# Changing a two-helix minibinder against a hydrogenase maturation protease

A tryptophan, the first of two in a row, sits in a loop near the end of the hydrogenase maturation protease from Anaeromyxobacter. It belongs to a site built mostly from loops, where greasy side chains lie among glycines and polar groups. That site is the target for a 63-residue minibinder with two helices.

Target sequence: MVRIAVVGLGNVLMGDDGFGPYVAHLLEAWYEWPDDVQVVELGTQGLDLTPYVRGVQALLVLSSIHRGGAPGTLHRLERAEILDRELPNREPSLRNSPYEPGVRNLVLTLQFTGGAPSDVWVLGAQPESIELNGGLSESVKPALSRAVSEVLGILKTAGVTPRERLPRPDVQPWWEIRQP

Starting binder: MSRREEILESIEFLLEDAESILYRMERELAGKSEEVRRQFIEMFYRYYGKRFKALFELLEEVQ

In silico complex, binder last:
């Protein structure tokens, strides 16, 4: 049974909105994961999450996060911030993640129906641009390695240490625009 | 709302999302090289194809 779900959310066709899927892609390429950990690239629709979240102990969501700071600044939201009932009503322009409402709603539903994770995190980078583009902006791309390190740190607290593939594979996601 | 109806709504949302992206591609890629445009078309097919396939598989599983 899957104990921990790591999910990348975002539209990879929309510039820095592809950050979450990009990190998930790197995690899958660079590491071998135990059978009780699932790392997946997902889209933006809420139903995509349910099969991956119900019954897991921990959920880590990777996405872009609009919290402030320079583009590429890495942000981490924890369960209390994600489930804050007042935040969406007080300052809608200060939403921390474009996918947070879907994550929040799913976790709340599972708390009512059963199978809600005990731990929830959202990790992501402040975007520079979410315009049509295959790949990350120059200001956001350096956050990829920091996000991978942060994910490994979080998962270590949950008793997971994946095996790094050596030599580390060279990675270019299929959605990244190639220029001569 | 039933599970089937939720899946159908997700498909409808995905269709609207795909149409929006196609419209943006038409406008925003006009000045790009033919190779860049071809890459975006391939990415569009791969991204939305995978998502539609997943939703249709879920639809097949419900009674």
């Amino acid at each position: 049974m899957v104990r921990i779900a790591v999910v990348g959310l975002g539209n990879v066709l929309m510039g820095d909105d592809g950050f979450g899927p990009y990190v998930a892609h790197l995690l899958e390429a660079w590491y071998e994961w135990p059978d009780d950990v699932q790392v997946v690239e997902l889209g933006t629709q809420g139903l995509d999450l349910t099969p991956y979240v119900r019954g897991v102990q921990a959920l880590l969501v990777l996405s872009s996060i609009h919290r402030g700071g320079a583009p590429g600044t890495l942000h981490r939201l924890e369960r209390a911030e994600i489930l804050d009932r007042e935040l969406p009503n007080r300052e809608p322009s200060l939403r921390n993640s474009p996918y947070e409402p879907g994550v929040r709603n799913l976790v709340l539903t599972l708390q009512f129906t059963g199978g809600a994770p005990s731990d929830v995190w959202v990790l992501g980078a402040q975007p520079e641009s979410i315009e049509l583009n295959g790949g990350l902006s120059e200001s956001v791309k350096p956050a990829l390695s920091r996000a991978v390190s942060e994910v490994l740190g979080i998962l270590k607290t949950a008793g997971v240490t994946p095996r790094e593939r050596l030599p580390r594979p060279d990675v270019q996601p299929w959605w990244e625009i190639r220029q001569p | 709302m039933s599970r089937r109806e939720e899946i159908l709504e997700s498909i409808e949302f995905l269709l609207e999302d795909a149409e929006s992206i196609l419209y943006r591609m038409e406008r925003e890629l006009a000045g790009k090289s033919e190779e860049v445009r071809r890459q975006f078309i391939e990415m569009f097919y791969r991204y939305y194809g995978k998502r539609f396939k997943a939703l249709f598989e879920l639809l097949e599983e419900v009674q």

Every structure and every shift in binding described here is a computed prediction, and none is a measurement.

At the outset, the binder's first helix lays Ile21 and Arg24 against the target's Met14, while Met25, Glu28 and Leu29 gather around the target's Leu132. The second helix reaches the target's Trp174, Trp175 and Ile177, along with the loop from Asn11 to Leu13. Each step makes one change to the parent sequence, the best design so far, and is judged against it.

Step 1. The change p.Tyr47Ile, in the second helix, sharply reduces predicted binding. The parent's tyrosine rests against the target's Asn11 and Val12. With isoleucine, the binder cannot be placed on the target with any confidence, so there are no new contacts to interpret. A short, branched side chain may be unable to stand in for the long aromatic one. Tyrosine stays.

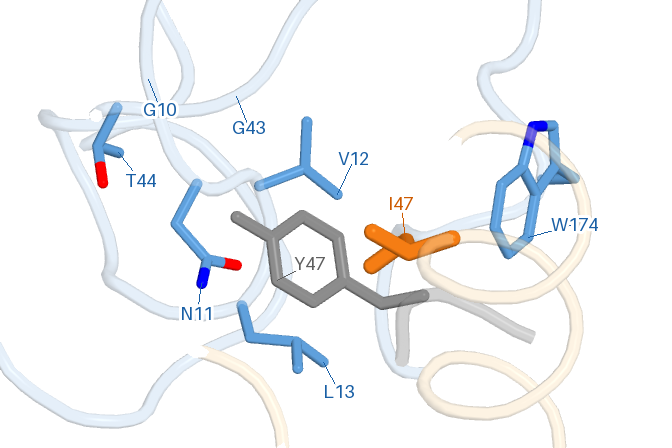
The change p.Tyr47Ile near the target's Asn11 and Val12, with the old side chain in gray, the new one in orange and target residues in blue. Throughout, dashed lines are the polar contacts of just the one model drawn; the discussion ignores those that don't recur across predictions.

Step 2. With p.Leu58Met, toward the end of the second helix, predicted binding is essentially unchanged. Leucine has no consistent contact with the target in this model, and methionine only grazes the target's Asp48. Trading one hydrophobic side chain for another at the rim seems to matter little, and the parent sequence stands.

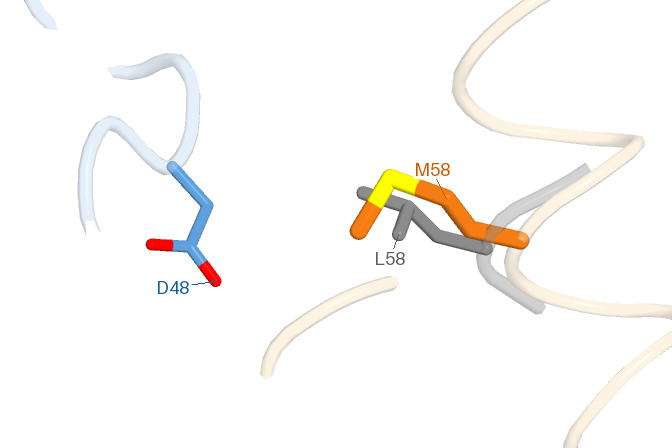
The change p.Leu58Met beside the target's Asp48.

Step 3. Introducing p.Gln39Ile in the second helix is predicted to destabilize the complex. Glutamine both leans on the target's Ile177 and hydrogen-bonds to the backbone of its Arg178. Isoleucine keeps the packing, but its side chain cannot make that bond, which is the likely cost. A new contact between the binder's Tyr47 and the target's Leu13 does not compensate, so glutamine is retained.

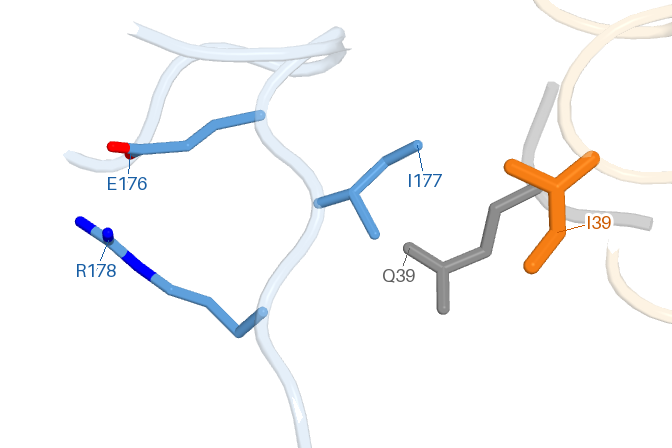
The change p.Gln39Ile with the target's Glu176, Ile177 and Arg178.

Step 4. Predicted binding is greatly reduced by p.Ile21Lys, in the first helix. Isoleucine sits against the target's Met14, a pairing of two nonpolar side chains. The lysine variant yields no reliable model of the complex. A plausible reading is that a charged group is costly to bring into this greasy spot. The change is dropped.

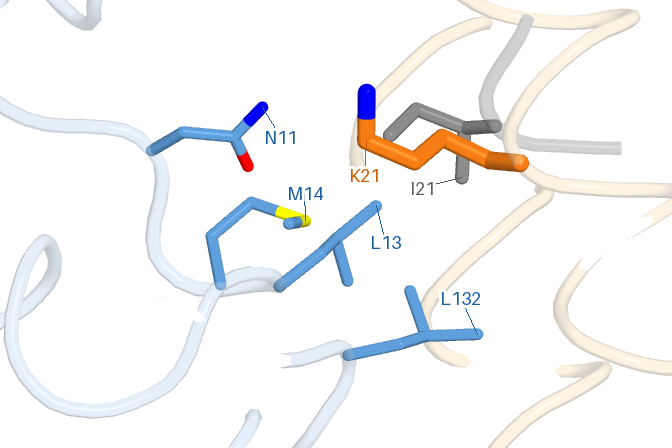
The change p.Ile21Lys near the target's Leu13, Met14 and Leu132.

Step 5. After p.Met43Ile, in the second helix, predicted binding is improved. Methionine lies among the target's Leu13, Gly134, Trp174, Trp175 and Ile177. Isoleucine gives up Gly134 but keeps all the large hydrophobic partners, and the binder's Arg51 picks up a contact with the target's Leu42. Isoleucine has fewer ways to bend than methionine, so it may fill this hollow with less loss of freedom. This variant becomes the parent sequence.

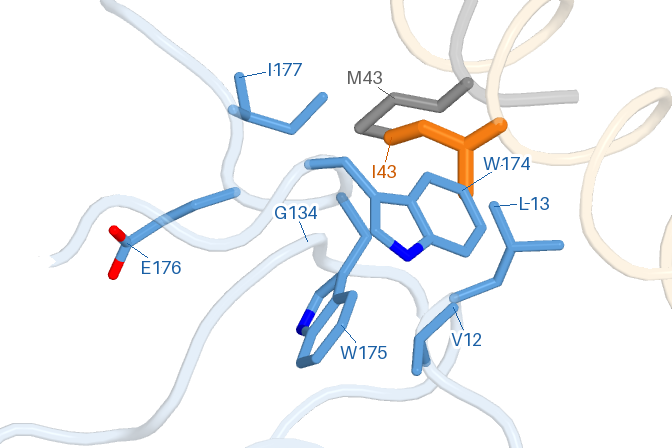
The change p.Met43Ile among the target's Leu13, Gly134, Trp174, Trp175 and Ile177.

Step 6. On the new parent, p.Leu58Met leaves predicted binding about where it was. Leucine now brushes the target's Leu47, whereas methionine brushes its Asp48 and Pro51. Both sets of contacts are glancing, which fits the indifference seen in step 2. Leucine remains.

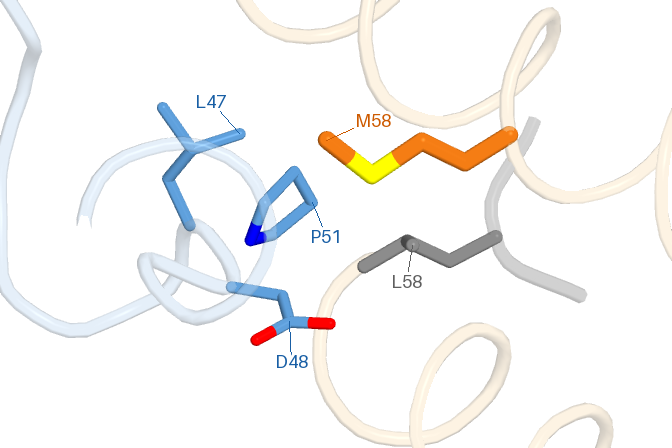
The change p.Leu58Met near the target's Leu47, Asp48 and Pro51.

Step 7. Making p.Tyr47Val reduces predicted binding. In the current parent, tyrosine lies against the target's Asn11, Val12 and Gly43 and hydrogen-bonds to the backbone of Thr44. Valine loses all of this and meets the target's Trp174 instead. Together with step 1, this suggests that the position needs the reach of tyrosine's ring, and perhaps its hydroxyl, which neither branched replacement offers. Tyrosine is kept.

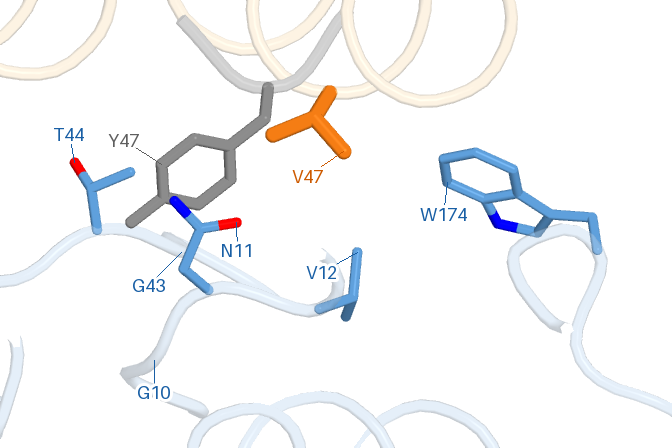
The change p.Tyr47Val with the target's Asn11, Val12, Gly43, Thr44 and Trp174.

Step 8. The change p.Arg51Gln, in the second helix, is predicted to stabilize the complex. Arginine simply rests on the target's Leu42 and Gly43. Glutamine moves along that loop, packing against Gln45 and forming hydrogen bonds to Thr44 itself and to the backbone of both Thr44 and Gln45. A neutral amide can donate and accept hydrogen bonds, which probably suits a loop with exposed peptide groups. Gln51 joins Ile43 in the parent sequence.

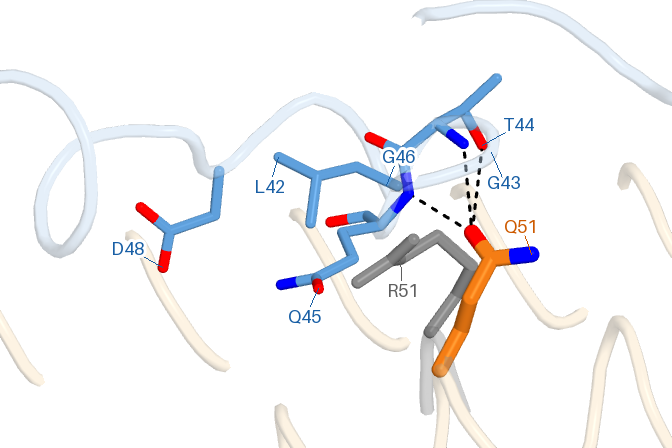
The change p.Arg51Gln along the target's Leu42, Gly43, Thr44 and Gln45.

Step 9. With p.Ile21Arg, predicted binding is reduced by a wide margin. Arginine still meets the target's Met14 and also reaches Leu13, while the binder's Leu55 gains a contact with the target's Leu47. However, the binder's Arg24 loses the target's Met14, its Phe40 loses the target's Leu13, and its Tyr48 loses a hydrogen bond to the target's Asn11. As with lysine, a long, charged side chain appears to fit this nonpolar patch poorly. Isoleucine stays.

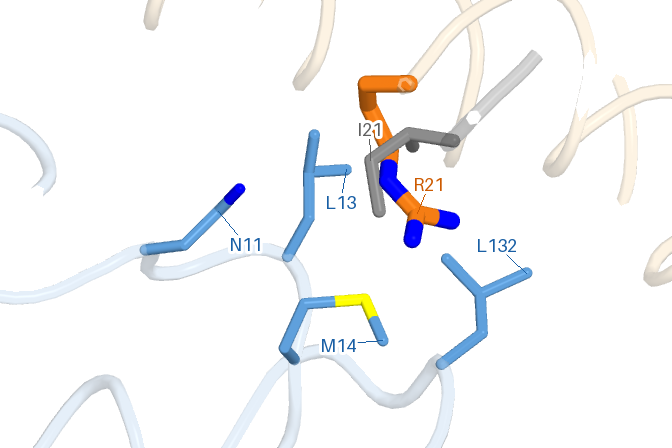
The change p.Ile21Arg near the target's Asn11, Leu13 and Met14.

Step 10. At the start of the first helix, p.Arg3Leu is predicted to destabilize the complex. Arginine forms a salt bridge with the target's Asp48, whereas leucine only skims the target's Leu47. The binder's Leu58 also loses its contact with the target's Pro51. The missing charge pair is the simplest explanation, and arginine is retained.

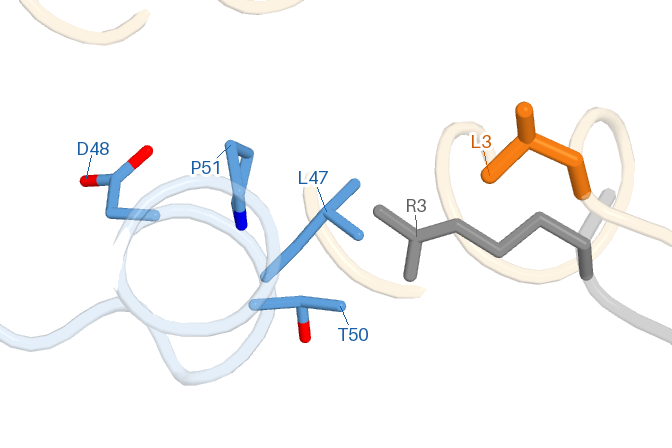
The change p.Arg3Leu near the target's Leu47, Asp48 and Pro51.

Step 11. Predicted binding is reduced when p.Ser10Tyr is made in the first helix. Serine tucks against the target's Gly46 and hydrogen-bonds to its backbone. Tyrosine lies on the target's Leu47 and Asp48 instead, without that bond. Glycine allows a close approach, and a small polar side chain can probably use it in a way that a bulky ring cannot. The parent keeps serine.

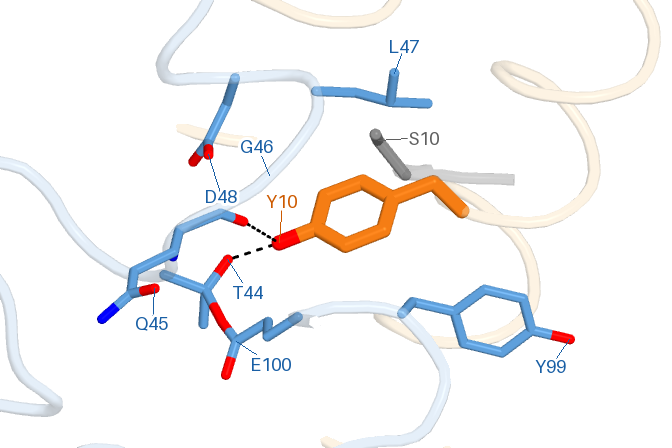
The change p.Ser10Tyr beside the target's Gly46, Leu47 and Asp48.

Step 12. The change p.Gln51Lys is predicted to destabilize the complex severely. Glutamine's bonds to the target's Thr44 and Gln45 give way to packing on Leu42 and a hydrogen bond to the backbone of Glu41. The binder's Lys50 gains a salt bridge with that same glutamate, but its Leu58 leaves the target's Pro51. Both lysine and the original arginine settle by the target's Leu42, and both fare worse than glutamine, which suggests that a shorter, neutral side chain suits this loop. Gln51 stays.

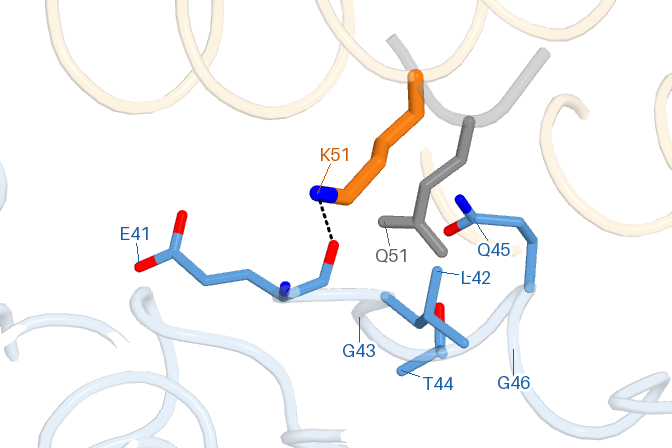
The change p.Gln51Lys along the target's Glu41, Leu42, Thr44 and Gln45.

Step 13. Making p.Phe44Leu in the second helix reduces predicted binding. Phenylalanine sits firmly against the target's Leu13, which the smaller leucine hardly reaches. Both are hydrophobic, so the difference probably lies in size and shape. Phenylalanine is kept.

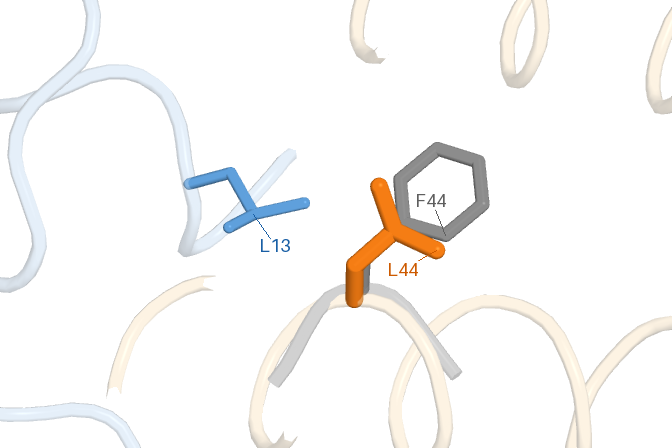
The change p.Phe44Leu next to the target's Leu13.

Step 14. After p.Arg46Tyr, also in the second helix, predicted binding is effectively unchanged. Either side chain lies against the target's Trp174, and in the variant the binder's Tyr47 touches that tryptophan too. Arginine's flat guanidinium group and tyrosine's ring can both rest on an indole, which may be why they perform alike. The parent retains arginine.

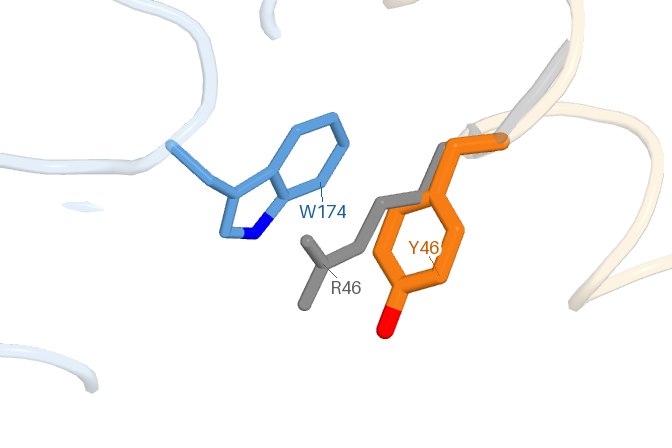
The change p.Arg46Tyr against the target's Trp174.

Step 15. With p.Phe13Val, in the first helix, predicted binding is improved. Phenylalanine makes only faint contact with the target's Leu47, while valine nestles against its Gln45 and Gly46. The binder's Asp17 now meets the target's Gln45, its Leu58 meets the target's Asp48, and its Lys50 hydrogen-bonds to the backbone of the target's Glu41. In exchange, the binder's Arg24 and Phe40 lose the target's Met14 and Leu13, respectively, and its Gln51 loses the bond to the target's Thr44 backbone. Removing the ring may let the helix settle closer to the loop, though so many shifts leave the cause uncertain. Valine is carried forward.

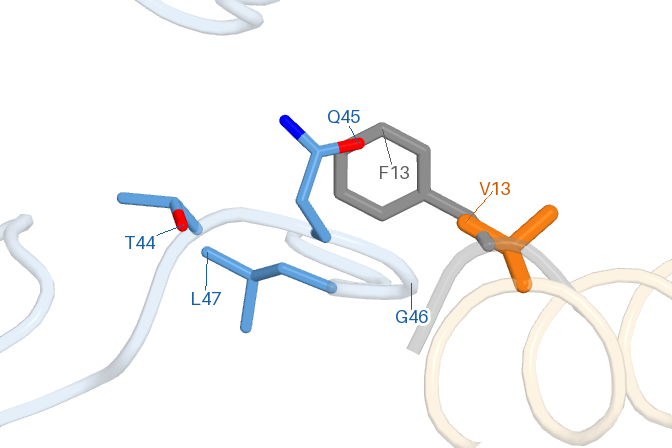
The change p.Phe13Val beside the target's Gln45, Gly46 and Leu47.

The best design overall combines p.Met43Ile, p.Arg51Gln and p.Phe13Val. Its predicted binding is greatly improved over the start, and its interface is modelled with confidence.

Final binder: MSRREEILESIEVLLEDAESILYRMERELAGKSEEVRRQFIEIFYRYYGKQFKALFELLEEVQ

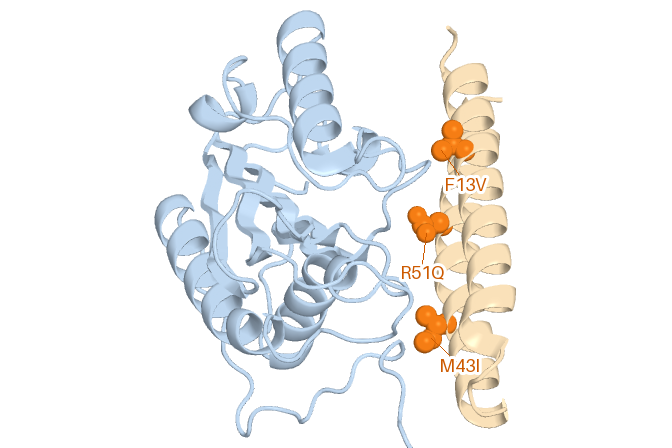
The final complex, with the target in pale blue, the binder in pale orange and the side chains that differ from the start as orange spheres.

So what does this target want? The predictions favor a hydrophobic core, with the binder's Ile43 among the target's Leu13, Trp174, Trp175 and Ile177, its Phe44 on the target's Leu13, and its Ile21 on the target's Met14. They also favor the binder's Tyr47, whose ring spans the target's Asn11, Val12 and Gly43 and which, in the final model, hydrogen-bonds to the backbone of the target's Gly10 and Thr44. The binder's Met25, Leu29 and Phe40 cover the target's Leu132, although no step tests them.

Around that core, the predictions favor small side chains at binder positions 10 and 13, facing the target's Gly46, along with glutamine at 39 to bond to the target's Arg178 backbone and arginine at 3 to pair with the target's Asp48. Glutamine is preferred at binder position 51, though it shows no steady contact in the final model, so its role there is less clear. Positions 46 and 58 tolerate the replacements tried. The predictions argue against a positive charge at 21 or 51, a smaller aliphatic side chain at 44 or 47, a bulky ring at 10 or 13, and hydrophobic replacements for the polar side chains at 3 and 39.